Biochemist: The target is Small ubiquitin-related modifier 3-like, from Euteleostomi.

Target sequence: MSEDKPKEGVKTENDHINLKVAGQDGSVVQFKIKRHTPLSKLMKAYCERQGLSIRQIRFRFDGQPINETDTPAQLEMEDEDTIDVFQQQTGGSC

Starting minibinder sequence: PPFHRKDIAVADDPKDLEIAFRNIDRDPRAIDYIALPRPASLYMRRLLMILSRRYGVRFIDLSEYMSRELEEVIRRLVRRALQ

In silico complex, binder last:
């Protein structure tokens, strides 16, 4: 009952959380996603929005790589958690 | 210029989409992009364009095509937007 006014300021379904995706350039993109939705959907949406290829970057949570089938529930993510984005290693002349 | 916040709602099913638009009604700046399954027809894409213009959101296509249930939600939202 005490959580009916979260910091998000909007109604949050019990299944939804806010996740932040932090780029190494200091940018932050916030996602509203169901806890049971595969994080691959978040990753695809991020790449489409940023104009990046998913093959060019890596996503990590708590230092661990995020797999396509992982969900926020499976990784025990909580509201306002941060996903880190890393560029693929140098090697741009392939 | 200041950092640009980008709020993306992933609308995997009809309820997610309804919640996203309810959030926009409460705060027009709450969501900048909605990621949802791809429209299966030009008609459905046109309906998304109407919502985009009316609510100031943009749509990101996910890999799969939308369900009929999601299409019905979009039709309902467009009817409401045109009132």
């Amino acid at each position: 009952m005490s959580e009916d006014k979260p910091k998000e300021g909007v109604k949050t379904e019990n299944d939804h959380i806010n996740l932040k995706v932090a780029g190494q350039d200091g940018s932050v993109v916030q996602f509203k996603i169901k806890r049971h939705t595969p994080l691959s959907k978040l990753m695809k949406a991020y790449c489409e929005r940023q104009g990046l290829s998913i093959r060019q970057i890596r996503f990590r949570f708590d230092g661990q790589p995020i797999n396509e089938t992982d969900t926020p529930a499976q990784l025990e993510m909580e509201d306002e958690d941060t996903i880190d984005v890393f560029q693929q290693q140098t090697g741009g002349s392939c | 210029p200041p950092f640009h916040r980008k709020d993306i709602a992933v609308a995997d099913d009809p309820k997610d989409l309804e919640i996203a638009f309810r959030n926009i009604d409460r705060d027009p700046r709450a969501i900048d992009y909605i990621a949802l399954p791809r429209p299966a027809s030009l008609y459905m894409r046109r309906l998304l364009m109407i919502l985009s213009r009316r609510y100031g959101v943009r749509f990101i296509d996910l890999s799969e095509y939308m369900s009929r249930e999601l299409e019905e939600v979009i039709r309902r939202l467009v009817r409401r937007a045109l009132q």

Structural biologist: All the structures and outcomes we discuss are computed predictions, with no experimental confirmation.

Biochemist: What happens with glutamate in place of the binder's Lys15?

Structural biologist: This variant outperforms the start in silico by a wide margin and becomes the working design. Lys15, in the first helix, has no stable target contact, and glutamate only grazes target Thr12, while binder Leu62 gains contact with target Lys44. Those contacts hardly explain so large a gain. Possibly a negative charge is better suited to the neighbourhood of target Lys34.

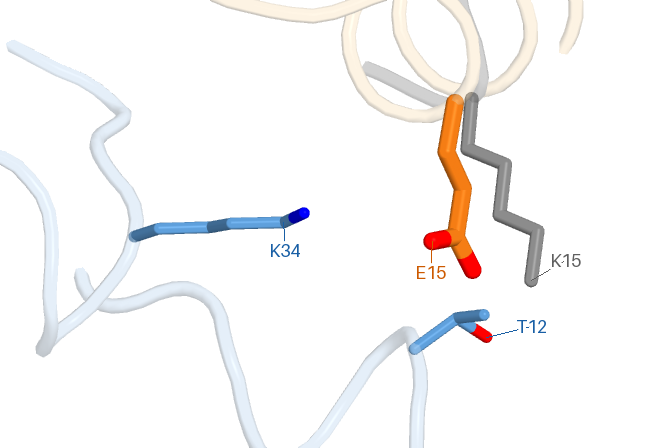
Glutamate (orange) in place of binder Lys15 (gray), with target Thr12 and Lys34 in blue. In every panel, a dashed line is a polar contact in that particular model; the text counts only contacts that most of the models share.

Biochemist: And tryptophan in place of Ala9, on the binder's first strand?

Structural biologist: It is predicted to be tolerated, without benefit, so alanine stays. Alanine only brushes target Lys32, whereas tryptophan lies against both that lysine and target His16. Covering more surface here apparently adds little.

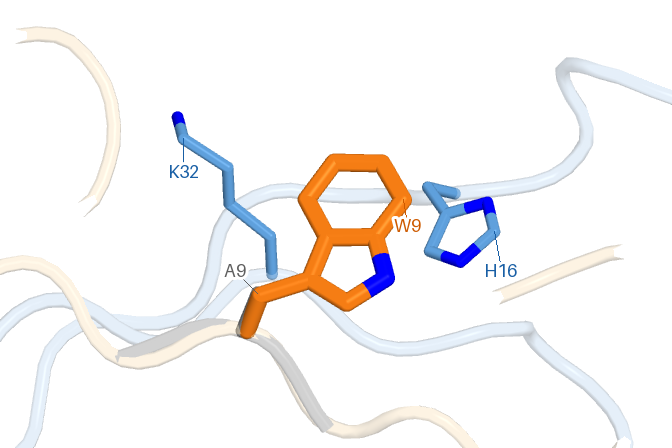
Tryptophan in place of binder Ala9, with target His16 and Lys32.

Biochemist: What about glutamate in place of Asp16, in the binder's first helix?

Structural biologist: The modelled interface deteriorates sharply, and aspartate is retained. Asp16 forms a hydrogen bond with target His16 and a salt bridge with target Lys34. Glutamate still touches the lysine but makes neither bond. The charge is unchanged, so the extra methylene probably carries the carboxylate out of position.

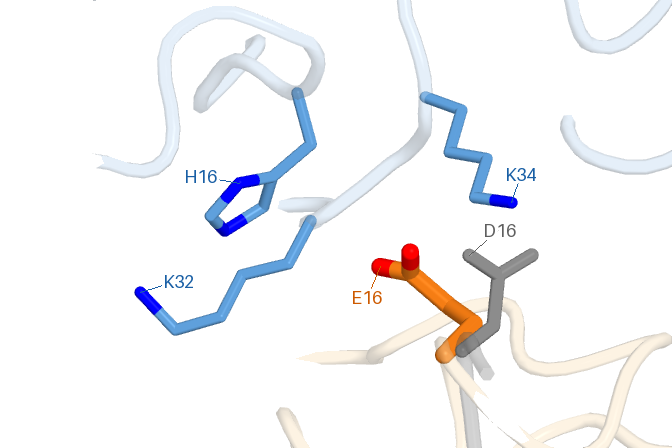
Glutamate in place of binder Asp16, with target His16, Lys32 and Lys34.

Biochemist: How does the binder fare with tyrosine in place of Asp13?

Structural biologist: It underperforms the working design in silico, so the substitution is dropped. This loop aspartate forms a salt bridge with target Lys34. Tyrosine instead rests against target Lys34 and His36, and binder Glu15 also comes into contact with the lysine. The added contact seems a poor exchange for the charge pair.

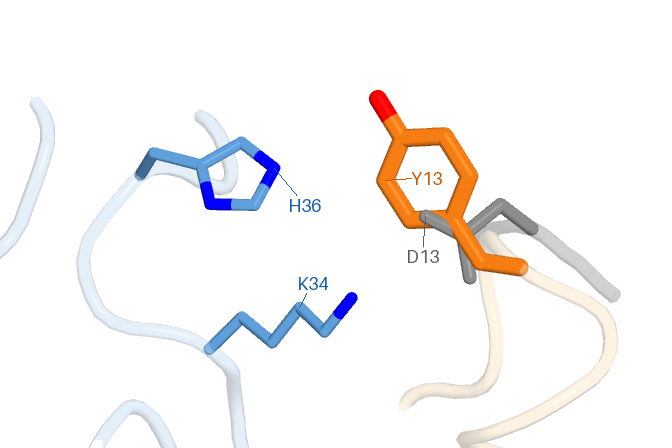
Tyrosine in place of binder Asp13, with target Lys34 and His36.

Biochemist: What does valine in place of Asp7 do on the binder's first strand?

Structural biologist: The modelled interface improves greatly, and Val7 joins Glu15 in the working design. Aspartate touches target Gln30, while valine reaches target Lys32 as well. Binder Val10 gains contact with target Phe31, and binder Arg5 settles against target Val28, though near the like charge of target Lys20. Valine favors strand geometry, so it may steady the segment that pairs with the target's own strand through backbone hydrogen bonds.

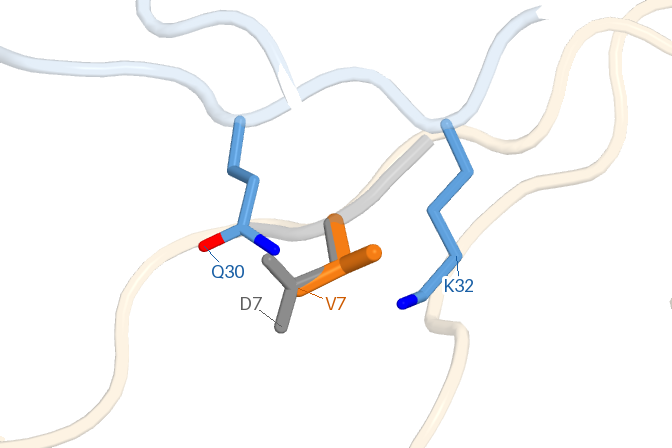
Valine in place of binder Asp7, with target Gln30 and Lys32.

Biochemist: And tyrosine in place of Lys6, in the binder loop just before that strand?

Structural biologist: The variant is level with the working design in silico and is not adopted. Lysine sits near another positive charge, target Arg49. Tyrosine removes that pairing, keeps the backbone hydrogen bond to target Gln30, contacts target Val29 and Arg49, and hydrogen-bonds to target Gln50. These contacts look helpful and leave the lack of gain unexplained.

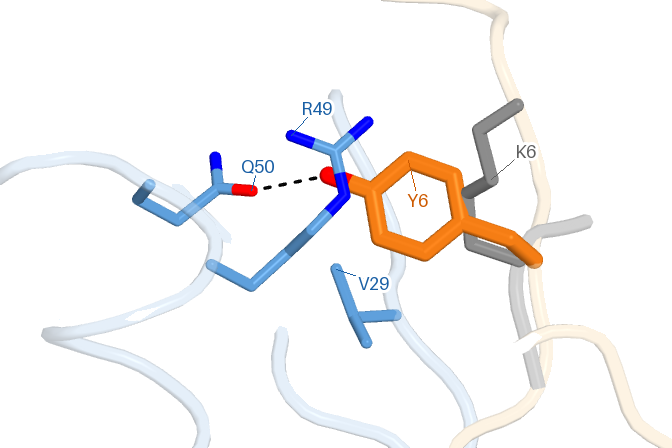
Tyrosine in place of binder Lys6, with target Val29, Arg49 and Gln50.

Biochemist: What about glutamine in place of the binder's Asp16?

Structural biologist: That is predicted to be severely damaging, so aspartate stays. Glutamine touches target His16 and Lys34 and hydrogen-bonds to target Thr37, while binder Arg5 gains a hydrogen bond to target Gln30. However, the salt bridge to Lys34 is gone. Together with the glutamate result, this suggests the position needs both a negative charge and a short reach.

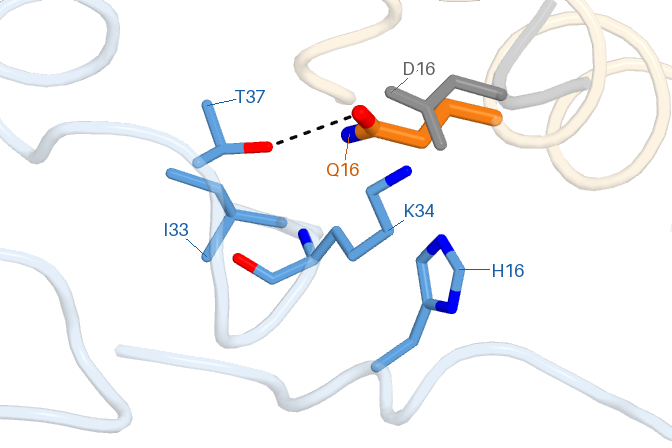
Glutamine in place of binder Asp16, with target His16, Ile33, Lys34 and Thr37.

Biochemist: How does phenylalanine in place of the binder's Arg5 compare?

Structural biologist: The modelled interface is about as good as before, and arginine remains. Either side chain at this loop position leans on target Val28. Phenylalanine removes the positive charge near target Lys20, so that repulsion probably costs little.

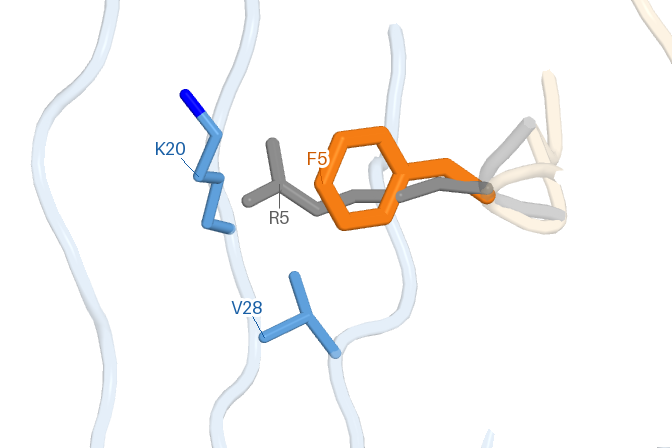
Phenylalanine in place of binder Arg5, with target Lys20 and Val28.

Biochemist: And proline in place of the binder's Lys6?

Structural biologist: Proline is predicted to be advantageous and enters the working design. It preserves the backbone hydrogen bond to target Gln30, removes the charge beside target Arg49, and nestles against that arginine and target Val29. Tyrosine does all of this without a gain, so I infer that proline's rigid ring helps by shaping the backbone leading into the strand.

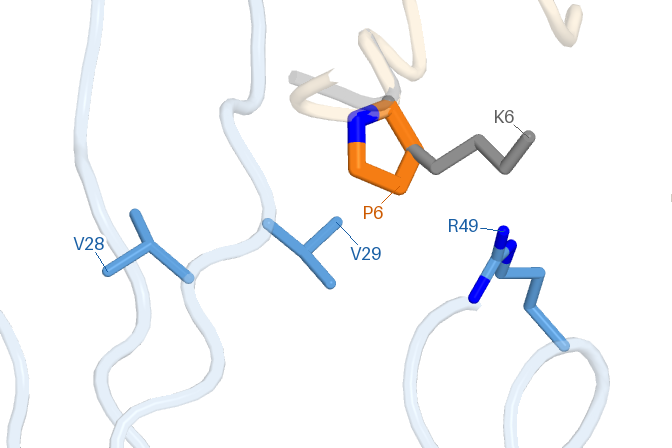
Proline in place of binder Lys6, with target Val28, Val29 and Arg49.

Biochemist: What comes of isoleucine in place of the binder's Arg5?

Structural biologist: It makes no appreciable difference in silico, and the working design stands. Arginine contacts target Val28 and Gln30. Isoleucine keeps both, adds target Val29 and puts no charge near target Lys20. As with phenylalanine, a hydrophobic group seems to earn nothing here.

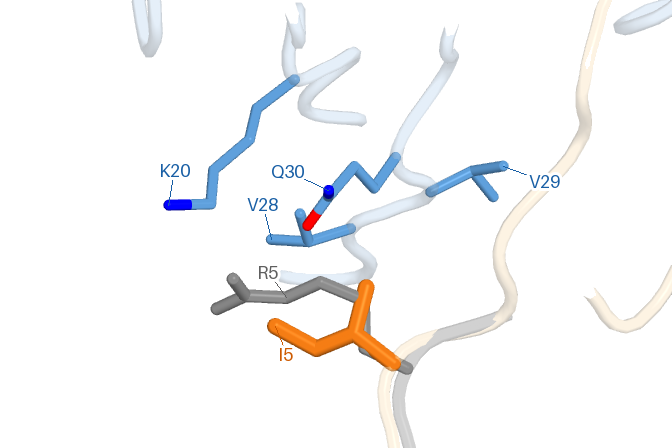
Isoleucine in place of binder Arg5, with target Lys20, Val28, Val29 and Gln30.

Biochemist: Further along the binder, what about aspartate in place of Glu64?

Structural biologist: The substitution is predicted to be tolerated, with no advantage, so glutamate stays. Both acids form a salt bridge with target Lys41. The loop carrying them can presumably adjust to either length, unlike the helical site at binder position 16.

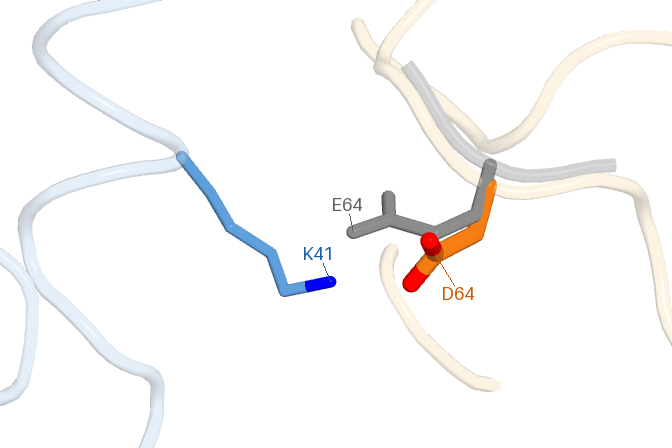
Aspartate in place of binder Glu64, with target Lys41.

Biochemist: What happens with histidine in place of the binder's Pro6?

Structural biologist: The modelled interface deteriorates, and proline is kept. Histidine retains the backbone bond to target Gln30 and the contact with target Arg49, even hydrogen-bonding to the latter, but loses target Val29. Binder Arg5 gives up target Val28 and gains a hydrogen bond to Gln30, while binder Arg22 forms a salt bridge with target Glu13. The new polar bonds apparently cannot replace proline's fit and rigidity.

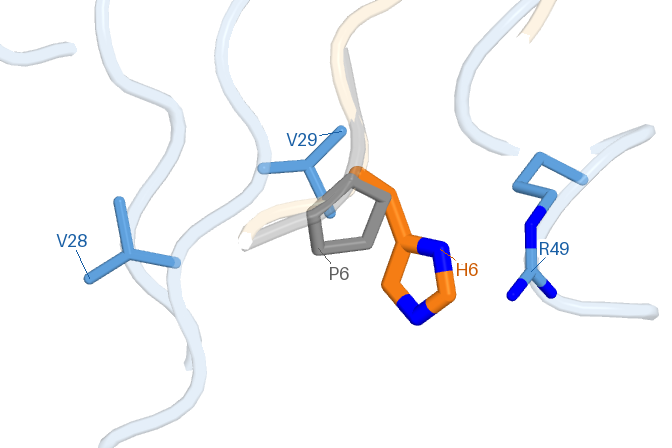
Histidine in place of binder Pro6, with target Val28, Val29 and Arg49.

Biochemist: And threonine in place of Ile8, on the binder's first strand?

Structural biologist: This variant underperforms in silico and is set aside. Isoleucine fits against target Val29, Phe31 and Arg49. Threonine keeps the backbone bonds to target Gln30 and Lys32, but of those side-chain partners only Phe31 remains. Binder Pro6 also loses target Arg49, and binder Val10 loses Phe31. New contacts arise elsewhere, including binder Ile19 and Arg22 with target Glu13, yet the smaller, polar side chain seems to loosen a central hydrophobic cluster.

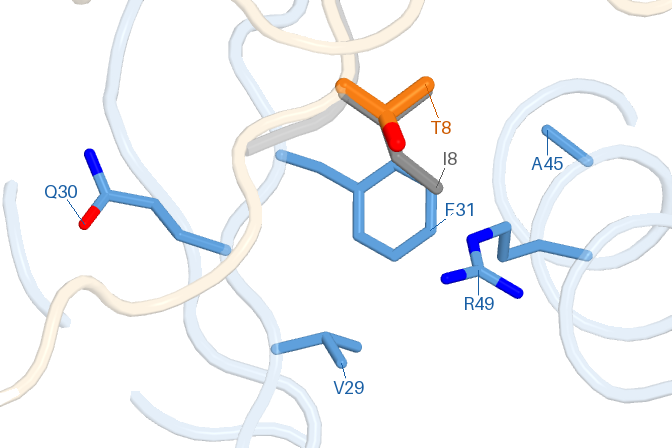
Threonine in place of binder Ile8, with target Val29, Gln30, Phe31, Ala45 and Arg49.

Biochemist: On the same binder strand, how does leucine in place of Val10 fare?

Structural biologist: It is predicted to be damaging, so valine remains. Valine sits against target Phe31 and Ile33, with a backbone hydrogen bond to target Lys32. Leucine keeps these and extends to target Lys41 and Leu42, but a salt bridge that binder Glu15 makes with target Lys34 in the working design disappears. Leucine's extra reach may shift the fit, and it also favors strands less than valine does.

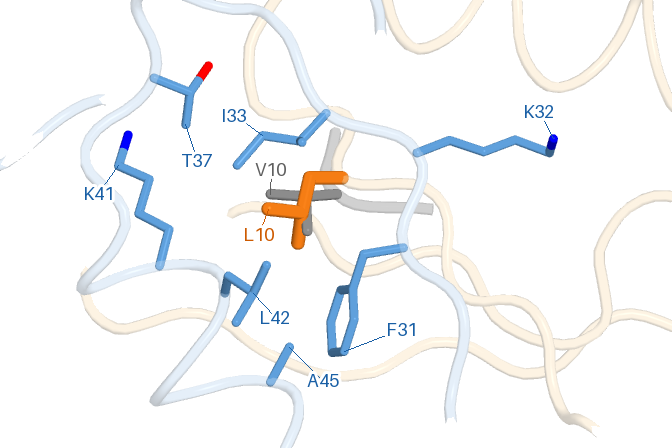
Leucine in place of binder Val10, with target residues including Phe31, Ile33, Lys41 and Leu42.

Biochemist: What about phenylalanine in place of the binder's Ala9?

Structural biologist: The modelled interface neither improves nor deteriorates, and alanine stays. Like tryptophan, the ring covers target His16 and Lys32, where alanine just skims the lysine. Binder Asp16 gains contact with target Lys34 but loses its hydrogen bond to His16. Binder Glu15 loses its salt bridge, and binder Ile31 its contact with Lys32. Gains and losses may cancel.

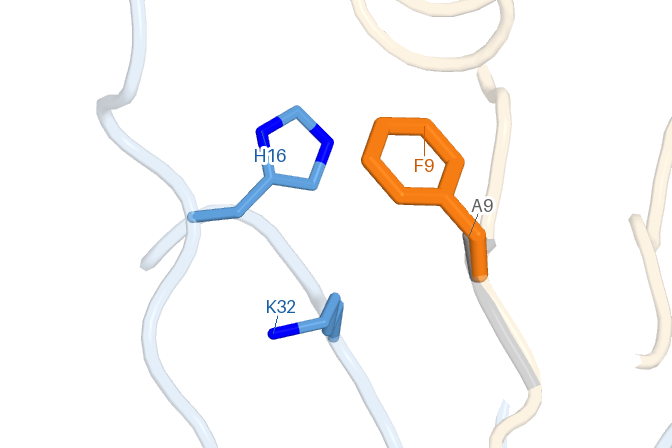
Phenylalanine in place of binder Ala9, with target His16 and Lys32.

Biochemist: And glutamine in place of the binder's Arg5?

Structural biologist: It roughly matches the working design in silico and is not carried forward. Glutamine stays against target Val28, drops the contact with target Gln30 and removes the charge near target Lys20. Aromatic, aliphatic and polar replacements all behave alike, suggesting a permissive position.

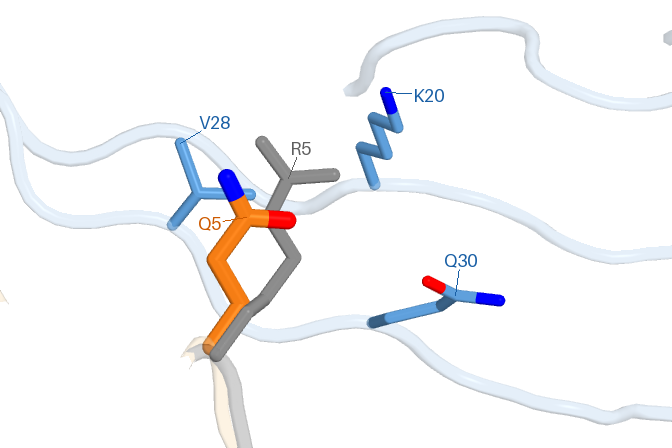
Glutamine in place of binder Arg5, with target Lys20, Val28 and Gln30.

Biochemist: What does glutamate in place of the binder's Val10 do?

Structural biologist: The variant underperforms badly in silico, and valine is retained. Glutamate keeps the backbone bond to target Lys32 and the contact with target Ile33, but leaves target Phe31 and touches target Lys41 without forming a salt bridge. Binder Glu15 loses its bridge to target Lys34, and binder Leu62 its contact with Lys41. A charge is probably costly in this hydrophobic spot, and like leucine, glutamate may be too long.

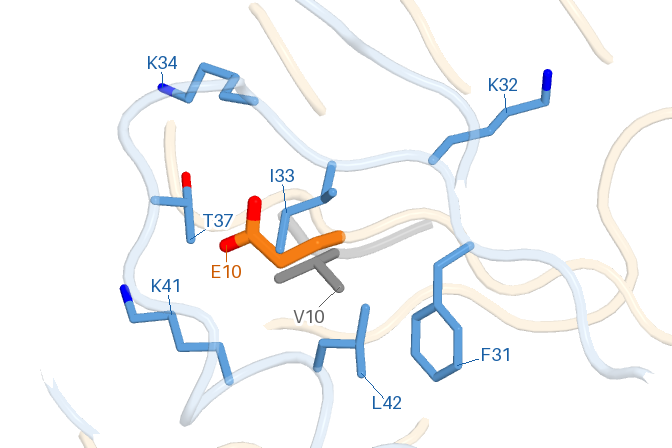
Glutamate in place of binder Val10, with target residues including Phe31, Ile33, Lys34 and Lys41.

Biochemist: Which design comes out best overall?

Structural biologist: The one with glutamate in place of Lys15, valine in place of Asp7 and proline in place of Lys6. It far outperforms the start in silico, and its interface is predicted with confidence.

Final sequence: PPFHRPVIAVADDPEDLEIAFRNIDRDPRAIDYIALPRPASLYMRRLLMILSRRYGVRFIDLSEYMSRELEEVIRRLVRRALQ

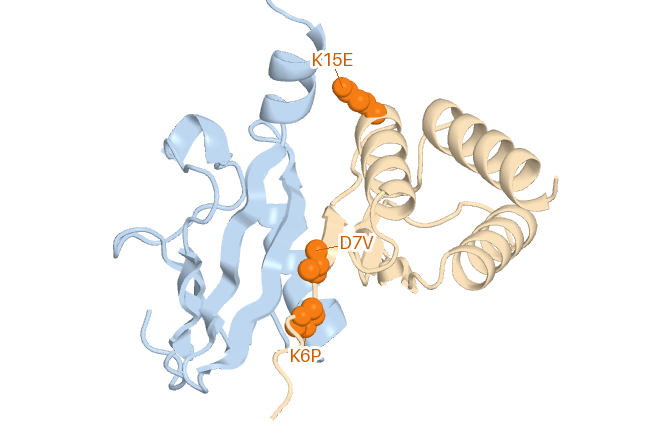
The whole final complex, with the target pale blue, the binder pale orange and the side chains that differ from the start as orange spheres.

Biochemist: So what does this target want from a binder?

Structural biologist: The predictions favor a binder strand that pairs with the backbone of target Gln30 and Lys32, entered through Pro6 and carrying the beta-branched, hydrophobic Val7, Ile8 and Val10. The latter two cover the target's Val29, Phe31 and Ile33 patch.

Around that strand they favor acids facing the target's lysines: binder Asp13, Glu15 and especially the short Asp16 for Lys34, and binder Asp12 and either acid at position 64 for Lys41. Binder Tyr33, Ile60 and Leu62 lie against the target's helix, though no variant probes them.

Binder position 5 accepts varied side chains, and aromatic rings at 9 bring no predicted gain. The models argue against lysine at 15, aspartate at 7, histidine at 6, a small polar residue at 8, a longer or charged one at 10, and giving up the aspartates at 13 and 16, even for additional contact.